The target is the disulfide-bond oxidoreductase YfcG from Pseudomonadota.

Target sequence: MKLYMTEMSGNSFKVRVLASILELDYQSIRIDWENNEHKSDPFLKLNPRGQVPVMEIEDRVLWDSTAHLVYIARKYGGETWLPSDPLQMAEIMQWMAFAQNEVQFGLQWARGVTVYGRRPESFEGYLTDGKLALNILEEQLTKSGDWLALGRATLADIACYPYVKRSGEGNLPTTNYPEVEAWLSRCESLTGWIEMDPKI

Starting minibinder: SVDFADLSYDERRAFVLSLLKDGDYDAIRSLPNSRDRYAASMFAIDEIKKNPGLQSPEAKAFMQQLESKYDFDDIR

A model of the two together, with the target as the first chain:
């Protein structure tokens, strides 16, 4: 397996942490983002979206991080990280969708404004969606206790973690969300968890 | 001098605004790493667009250079 990535990518981190937890060997291929390699013709043939992460798996190229997590969990994770039962799979997938909605368009995009100066005119909207994301996570963890789905660590937790961990940088601190803060620490205590790159 | 990456959101905006008011566009161009140059450039475009008093011919030319160089929607 080859993983095309940068150390600045929170979505690439999702794939890297799961691979580490499962003790998988893979080749990391760093994309030269500074020189726009992600917009080059060779890279656009791998991923027409011009984004990381991208995986080469046997004869196939797979994008994005959600698809990578599904493949790795089903291929190498047995029934733990994404079980084959349709209802249990669906319960995890609703959090995967949440990670690509309120977490992304709220927490991640708010951080995009404060760290990178992107679309400052939309900041108030991102803060609204980001606060909704934190409220939903806190309420769920209060009800479920320890994890987002199924009473244990699953892809739901990995998918939501990176941009919740960094939400304070987007003016969305977790200080008023004690169950979210405990959950972040609980993720970080999993055997094989890796440290997030400071550049993310 | 404080590293741009260590500045808060409000401090980054104030830093860039101060440079634009002084006409010091080279300070933005000369930031040592590409992430900080990109971020400072985005703040500069926004401040110039918002502030008619910053829209000298020199500032407009600077903004056009930045807009030709950077993709504004490339966030991951």
């Amino acid at each position: 397996m080859k993983l095309y990535m940068t150390e600045m990518s929170g979505n690439s981190f999702k794939v890297r942490v799961l691979a580490s937890i499962l003790e998988l060997d893979y080749q990391s291929i760093r994309i030269d983002w500074e020189n726009n390699e992600h917009k080059s013709d060779p890279f656009l043939k791998l991923n027409p979206r011009g984004q990381v992460p991208v995986m080469e798996i046997e004869d196939r190229v797979l994008w994005d991080s959600t698809a990578h997590l599904v493949y790795i969990a089903r291929k190498y994770g047995g029934e733990t990280w994404l079980p084959s039962d349709p209802l249990q799979m669906a319960e995890i997938m609703q959090w995967m969708a949440f990670a690509q909605n309120e977490v992304q368009f709220g927490l991640q995009w708010a951080r995009g404004v404060t760290v990178y100066g992107r679309r400052p005119e939309s900041f108030e909207g991102y803060l609204t969606d980001g606060k909704l994301a934190l409220n939903i996570l806190e309420e769920q963890l209060t009800k479920s206790g320890d994890w987002l789905a199924l009473g244990r660590a699953t892809l739901a937790d990995i998918a939501c973690y990176p941009y919740v961990k960094r939400s304070g940088e987007g003016n969305l601190p977790t200080t008023n969300y004690p169950e979210v803060e405990a959950w972040l620490s609980r993720c970080e205590s999993l055997t094989g968890w890796i440290e997030m790159d400071p550049k993310i | 001098s404080v590293d741009f990456a260590d500045l808060s959101y409000d401090e980054r905006r104030a830093f860039v605004l101060s440079l634009l008011k002084d006409g010091d566009y080279d300070a933005i161009r000369s930031l040592p790493n590409s992430r900080d140059r990109y971020a400072a450039s985005m703040f500069a475009i926004d401040e110039i667009k918002k502030n008619p008093g910053l829209q000298s011919p020199e500032a407009k030319a600077f903004m056009q250079q930045l807009e030709s160089k950077y993709d504004f929607d490339d966030i991951r």

All structures and binding effects described here are predicted by computer, and none is measured in a lab.

Problem: What happens with D73S, which removes a negative charge from the binder's C-terminal loop?

Solution: Predicted binding is essentially unchanged, so the starting design remains the incumbent, the best design so far. D73 hydrogen-bonds through its backbone to target R118, whereas the serine only grazes target K39. Meanwhile, binder M42 gains contact with R118, which may offset the loss.

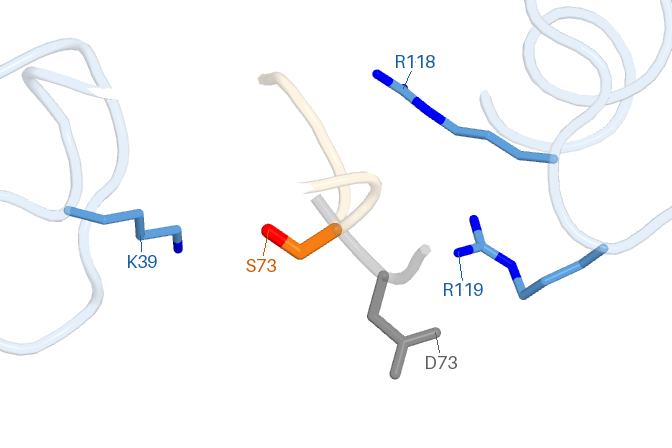
D73S, with the old side chain in gray, the new one in orange and target K39, R118 and R119 in blue. In every panel, a dashed line is a polar contact in that particular model; a bond that most other predictions lack is treated as absent in the text.

Problem: How does the binder's first helix respond to R12Y?

Solution: Predicted binding is sharply reduced, and the mutation is dropped. R12 hydrogen-bonds to the backbone of target T114 and V115, a job well suited to arginine's long reach and multiple donors. A rigid tyrosine probably cannot reproduce this, although the variant has no reliable placement on the target to inspect.

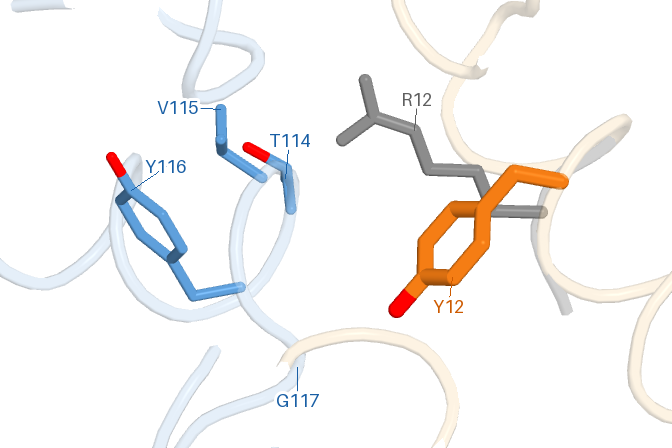
R12Y laid onto the incumbent's pose, with target T114, V115, Y116 and G117.

Problem: What does D22N, an acid-to-amide swap further along that helix, do?

Solution: It leaves predicted binding about the same, and the incumbent stays. Neither residue keeps a consistent contact with the target, so the charge here seems to matter little. A backbone hydrogen bond appears elsewhere, from binder K69 to target N36, without evident benefit.

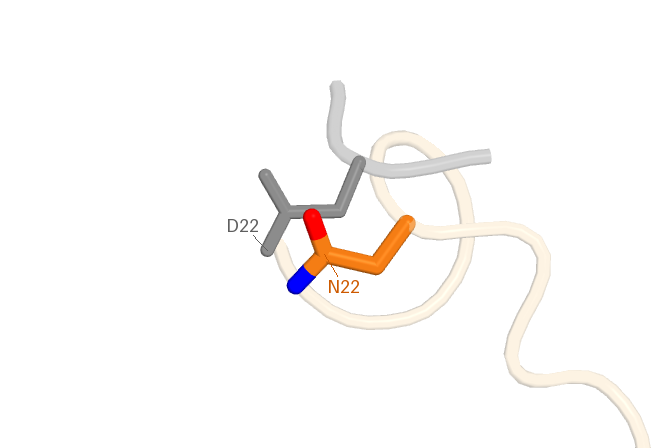
D22N, with no target residue near enough to draw.

Problem: What is the effect of Y9F, which removes a hydroxyl from the first helix?

Solution: Predicted binding is reduced, so tyrosine is retained. Y9 rests against target V113, T114 and F123. Phenylalanine keeps the aromatic ring, yet the variant's position on the target becomes uncertain. The hydroxyl has no identified hydrogen bond to the target, so the contacts do not explain the loss.

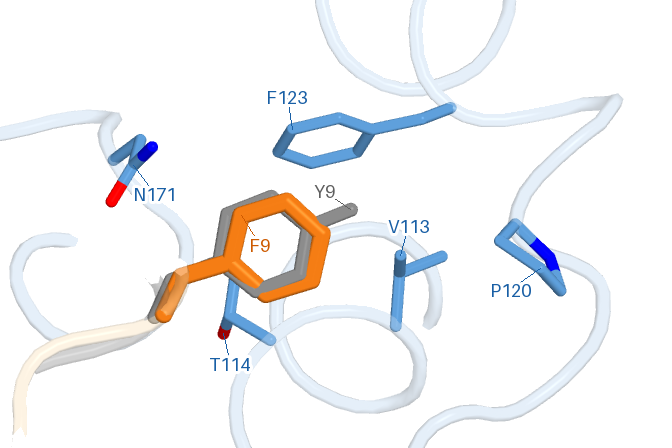
Y9F among target V113, T114, P120, F123 and N171.

Problem: How does R12L, placing an aliphatic side chain in the first helix, compare with the incumbent?

Solution: This step greatly reduces predicted binding and is discarded. No dependable bound arrangement emerges. Leucine's side chain cannot donate hydrogen bonds to the backbone of target T114 and V115. Together with the tyrosine result, this suggests that the position depends on arginine's polar tip, which bulk alone cannot replace.

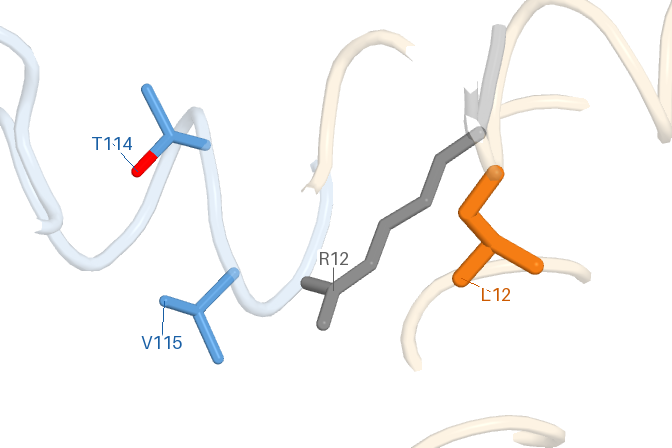
R12L laid onto the incumbent's pose, beside target T114 and V115.

Problem: What follows from D46E, which lengthens an acidic side chain in the binder's third helix?

Solution: Predicted binding is effectively unchanged, and the mutation is not kept. Both acids lie against target P120 and near the negative charge of target E121, so any repulsion probably persists. Other contacts reshuffle: for example, binder F43 gains contact with target Y116 while binder R35 loses it.

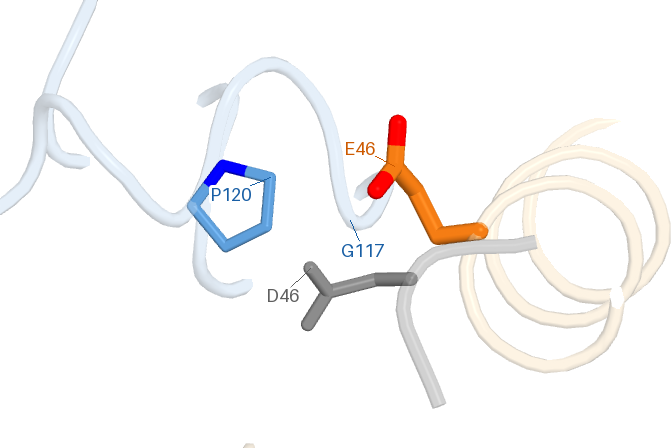
D46E next to target G117 and P120.

Problem: How does F43Y, adding a hydroxyl to a ring in the third helix, fare?

Solution: The result is reduced predicted binding, so the incumbent stands. F43 sits against target G117, where the absence of a side chain lets a ring approach the backbone closely. An added hydroxyl may crowd this spot or be buried without a partner, but the variant's modelled position is too uncertain to tell.

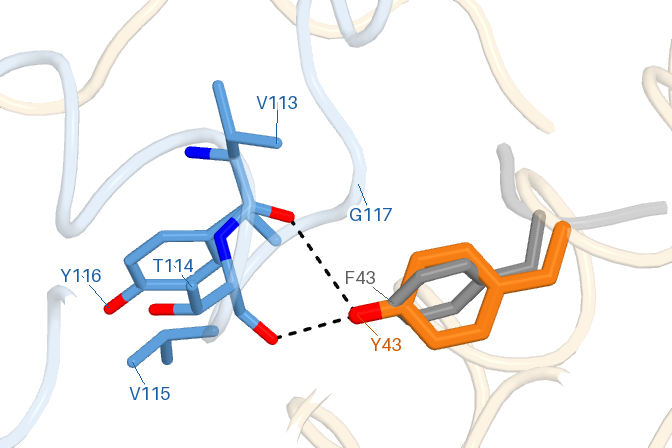
F43Y alongside the target stretch from V113 to G117.

Problem: What about F43L, which trades the same ring for a branched side chain?

Solution: Predicted binding is strongly reduced, and phenylalanine stays. The variant cannot be placed reliably on the target. Leucine is still hydrophobic, but it is smaller and lacks a flat face, which suggests that the contact with target G117 depends on shape as well as greasiness.

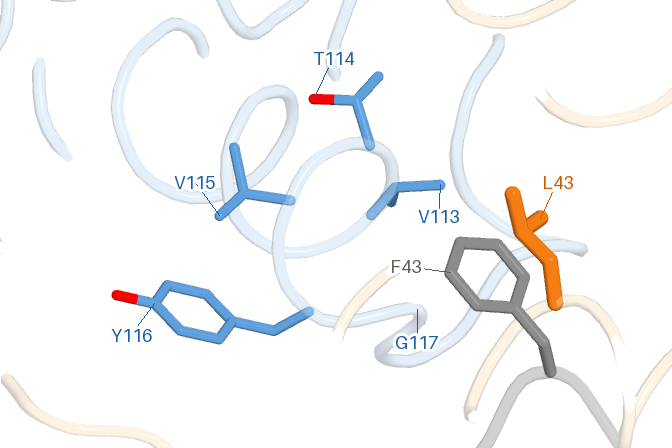
F43L with target V113, T114, V115, Y116 and G117.

Problem: What does S34K do at the start of the binder's third helix?

Solution: Predicted binding is improved, and this variant becomes the incumbent. Serine touches and hydrogen-bonds to target E34 alone. Lysine lies along both target W33 and E34, hydrogen-bonds to the W33 backbone and to target N36, and uses its own backbone to bond with E34. Its length and positive charge plausibly suit this patch, where an aromatic ring adjoins an acid.

The effects spread. Binder R37 gains a salt bridge with target E34, and binder D74 engages target W33 and H38. In exchange, binder R12 loses its bond to target V115, and binder R76 its contact with target Q51.

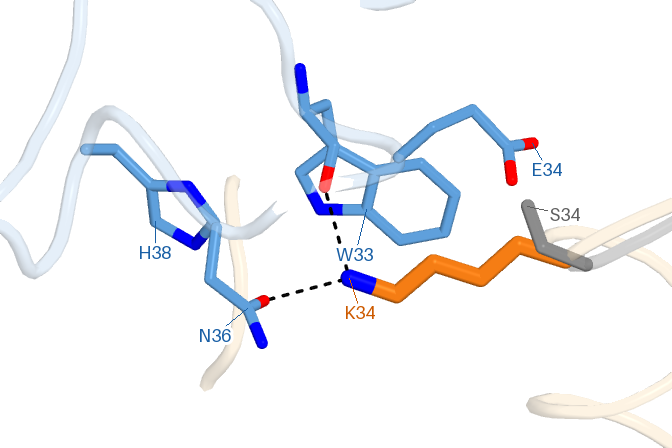
S34K with target W33, E34, N36 and H38.

Problem: What happens when N33D/I75D puts aspartates into two binder loops?

Solution: The pair improves predicted binding, and both mutations are carried forward. N33, just before the third helix, only brushes target E34, whereas D33 forms a salt bridge with target K199. In the C-terminal loop, I75 contacts target W33, H38 and V52, and its backbone bonds to target R118. D75 still touches V52 but nestles against target S9 and N11. It hydrogen-bonds to target S9, N11, Q108 and Y163, and to the backbone of G10 and N11. Such a donor-rich pocket is a natural home for a carboxylate.

The binder also shifts on the target. Its K34 gives up hydrogen bonds to target W33 and E34 and gains a salt bridge with target E7, while its R12 switches from the backbone of target T114 to that of V115. Neither mutation is tested alone, so the credit cannot be divided.

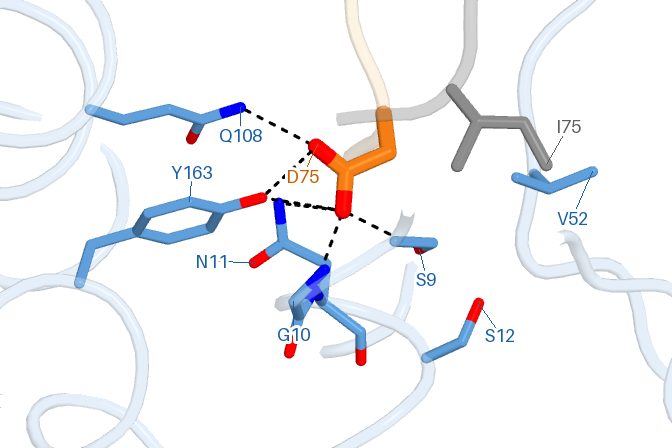
I75D, with the old binder laid onto the new pose, among target S9, G10, N11, S12, V52, Q108 and Y163.

Problem: How does F43W, bringing a larger aromatic ring to the third helix, affect the design?

Solution: Predicted binding is heavily reduced, leaving the incumbent in place. F43 now lies against target Y116 and G117, while the tryptophan variant has no trustworthy bound position. With leucine, tyrosine and tryptophan all falling short, the likeliest reading is a close fit to phenylalanine's size and nonpolar face.

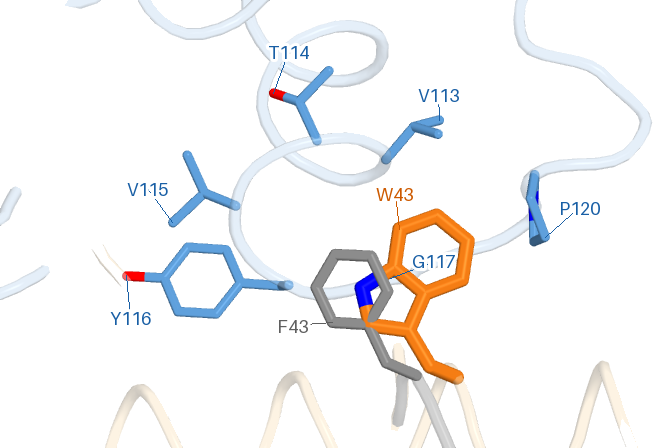
F43W beside target V113 through G117 and P120.

Problem: What comes of K69A/Y70F, where the binder's fourth helix runs into its C-terminal loop?

Solution: Together they sharply reduce predicted binding, and neither is kept. In the incumbent, the K69 backbone hydrogen-bonds to target N36, and Y70 makes only glancing contact with target E34 and N36. The variant's placement is unresolved. Alanine could make the same backbone bond and phenylalanine keeps the ring, so these contacts do not account for so large a loss, and neither mutation can be singled out.

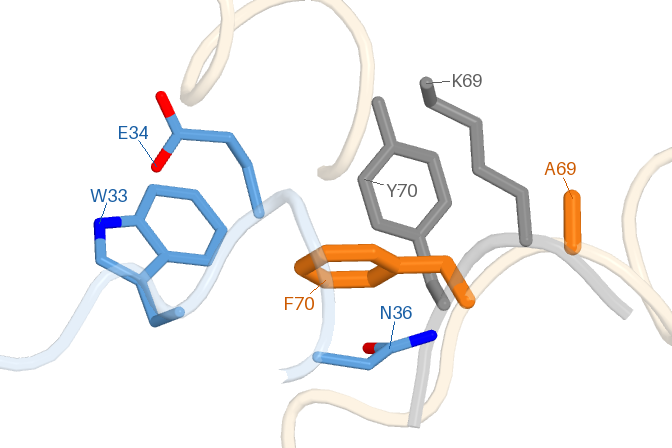
K69A/Y70F near target W33, E34 and N36.

Problem: What is the effect of D46N, which swaps an acid for its amide in the third helix?

Solution: Predicted binding is improved, making this the new incumbent. Asparagine keeps the contact with target P120 and adds a hydrogen bond to the backbone of target G117. An amide can donate a hydrogen bond where a carboxylate cannot, which may explain why glutamate offers no gain in the earlier step. Binder R35 also picks up a bond to the backbone of target I200.

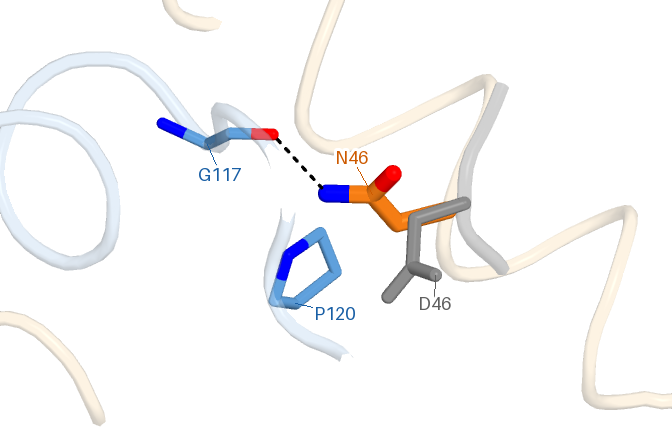
D46N next to target G117 and P120.

Problem: How does the third helix take R35L, a change from charged to hydrophobic?

Solution: Predicted binding is roughly unchanged, so arginine stays. R35 touches target M8, Y116 and K199, and hydrogen-bonds to Y116 and the backbone of target K199 and I200. It also sits near the positive charge of target R111. Leucine loses those hydrogen bonds but fits against target M8, W33 and K199. Nonpolar contact and relief from repulsion may balance what is lost.

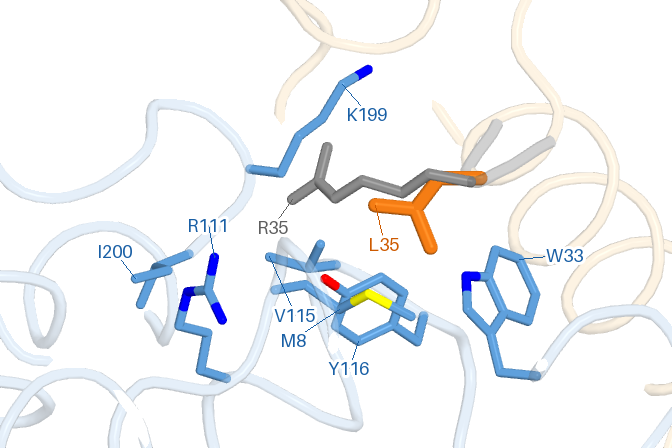
R35L among target M8, W33, R111, V115, Y116, K199 and I200.

Problem: What does M63K, adding a positive charge to the binder's fourth helix, do?

Solution: There is no appreciable change in predicted binding, and the incumbent is retained. Neither methionine nor lysine makes a lasting contact with the target, consistent with a position outside the interface.

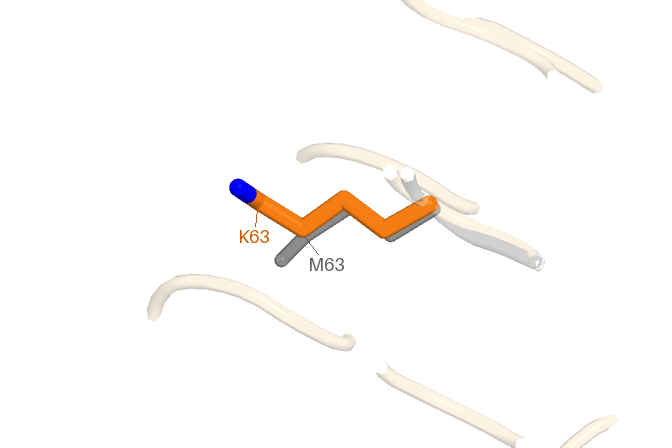
M63K, with no target residue close enough to show.

The best design overall carries N33D/S34K/D46N/I75D, and its predicted binding is greatly improved over the start, with a confidently modelled interface.

Final sequence: SVDFADLSYDERRAFVLSLLKDGDYDAIRSLPDKRDRYAASMFAINEIKKNPGLQSPEAKAFMQQLESKYDFDDDR

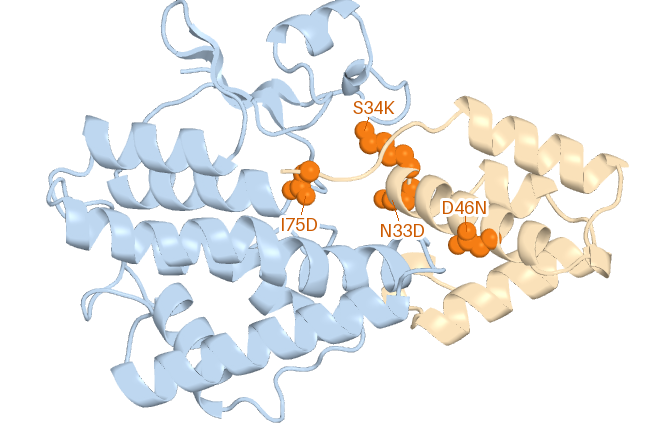
The whole final complex, with the target in pale blue, the binder in pale orange and side chains that differ from the start as orange spheres.

The predictions favor a binder that fits closely around the target stretch from V113 to P120. That means phenylalanine at binder position 43, tyrosine at 9, and side chains that can donate hydrogen bonds to the target backbone: arginine at 12 and asparagine at 46. Binder Y38, A39 and M42 complete this surface, though no step tests them.

Around the start of the third helix, they favor complementary charges, with binder D33, K34 and R37 meeting target K199, E7 and E34, respectively. In the C-terminal loop, binder D75 fills the polar pocket around target S9 and N11, although its benefit is seen only together with D33. Beside it, binder D73 and D74 pair with target arginines, and binder R76 with target D64.

Binder positions 22, 35, 63 and 73 tolerate the substitutions tried, though 73 is tested before it gains its salt bridges. The changes to avoid, by these predictions, are tyrosine or leucine at 12, a smaller, larger or more polar side chain at 43, loss of the hydroxyl at 9, and the combination K69A/Y70F.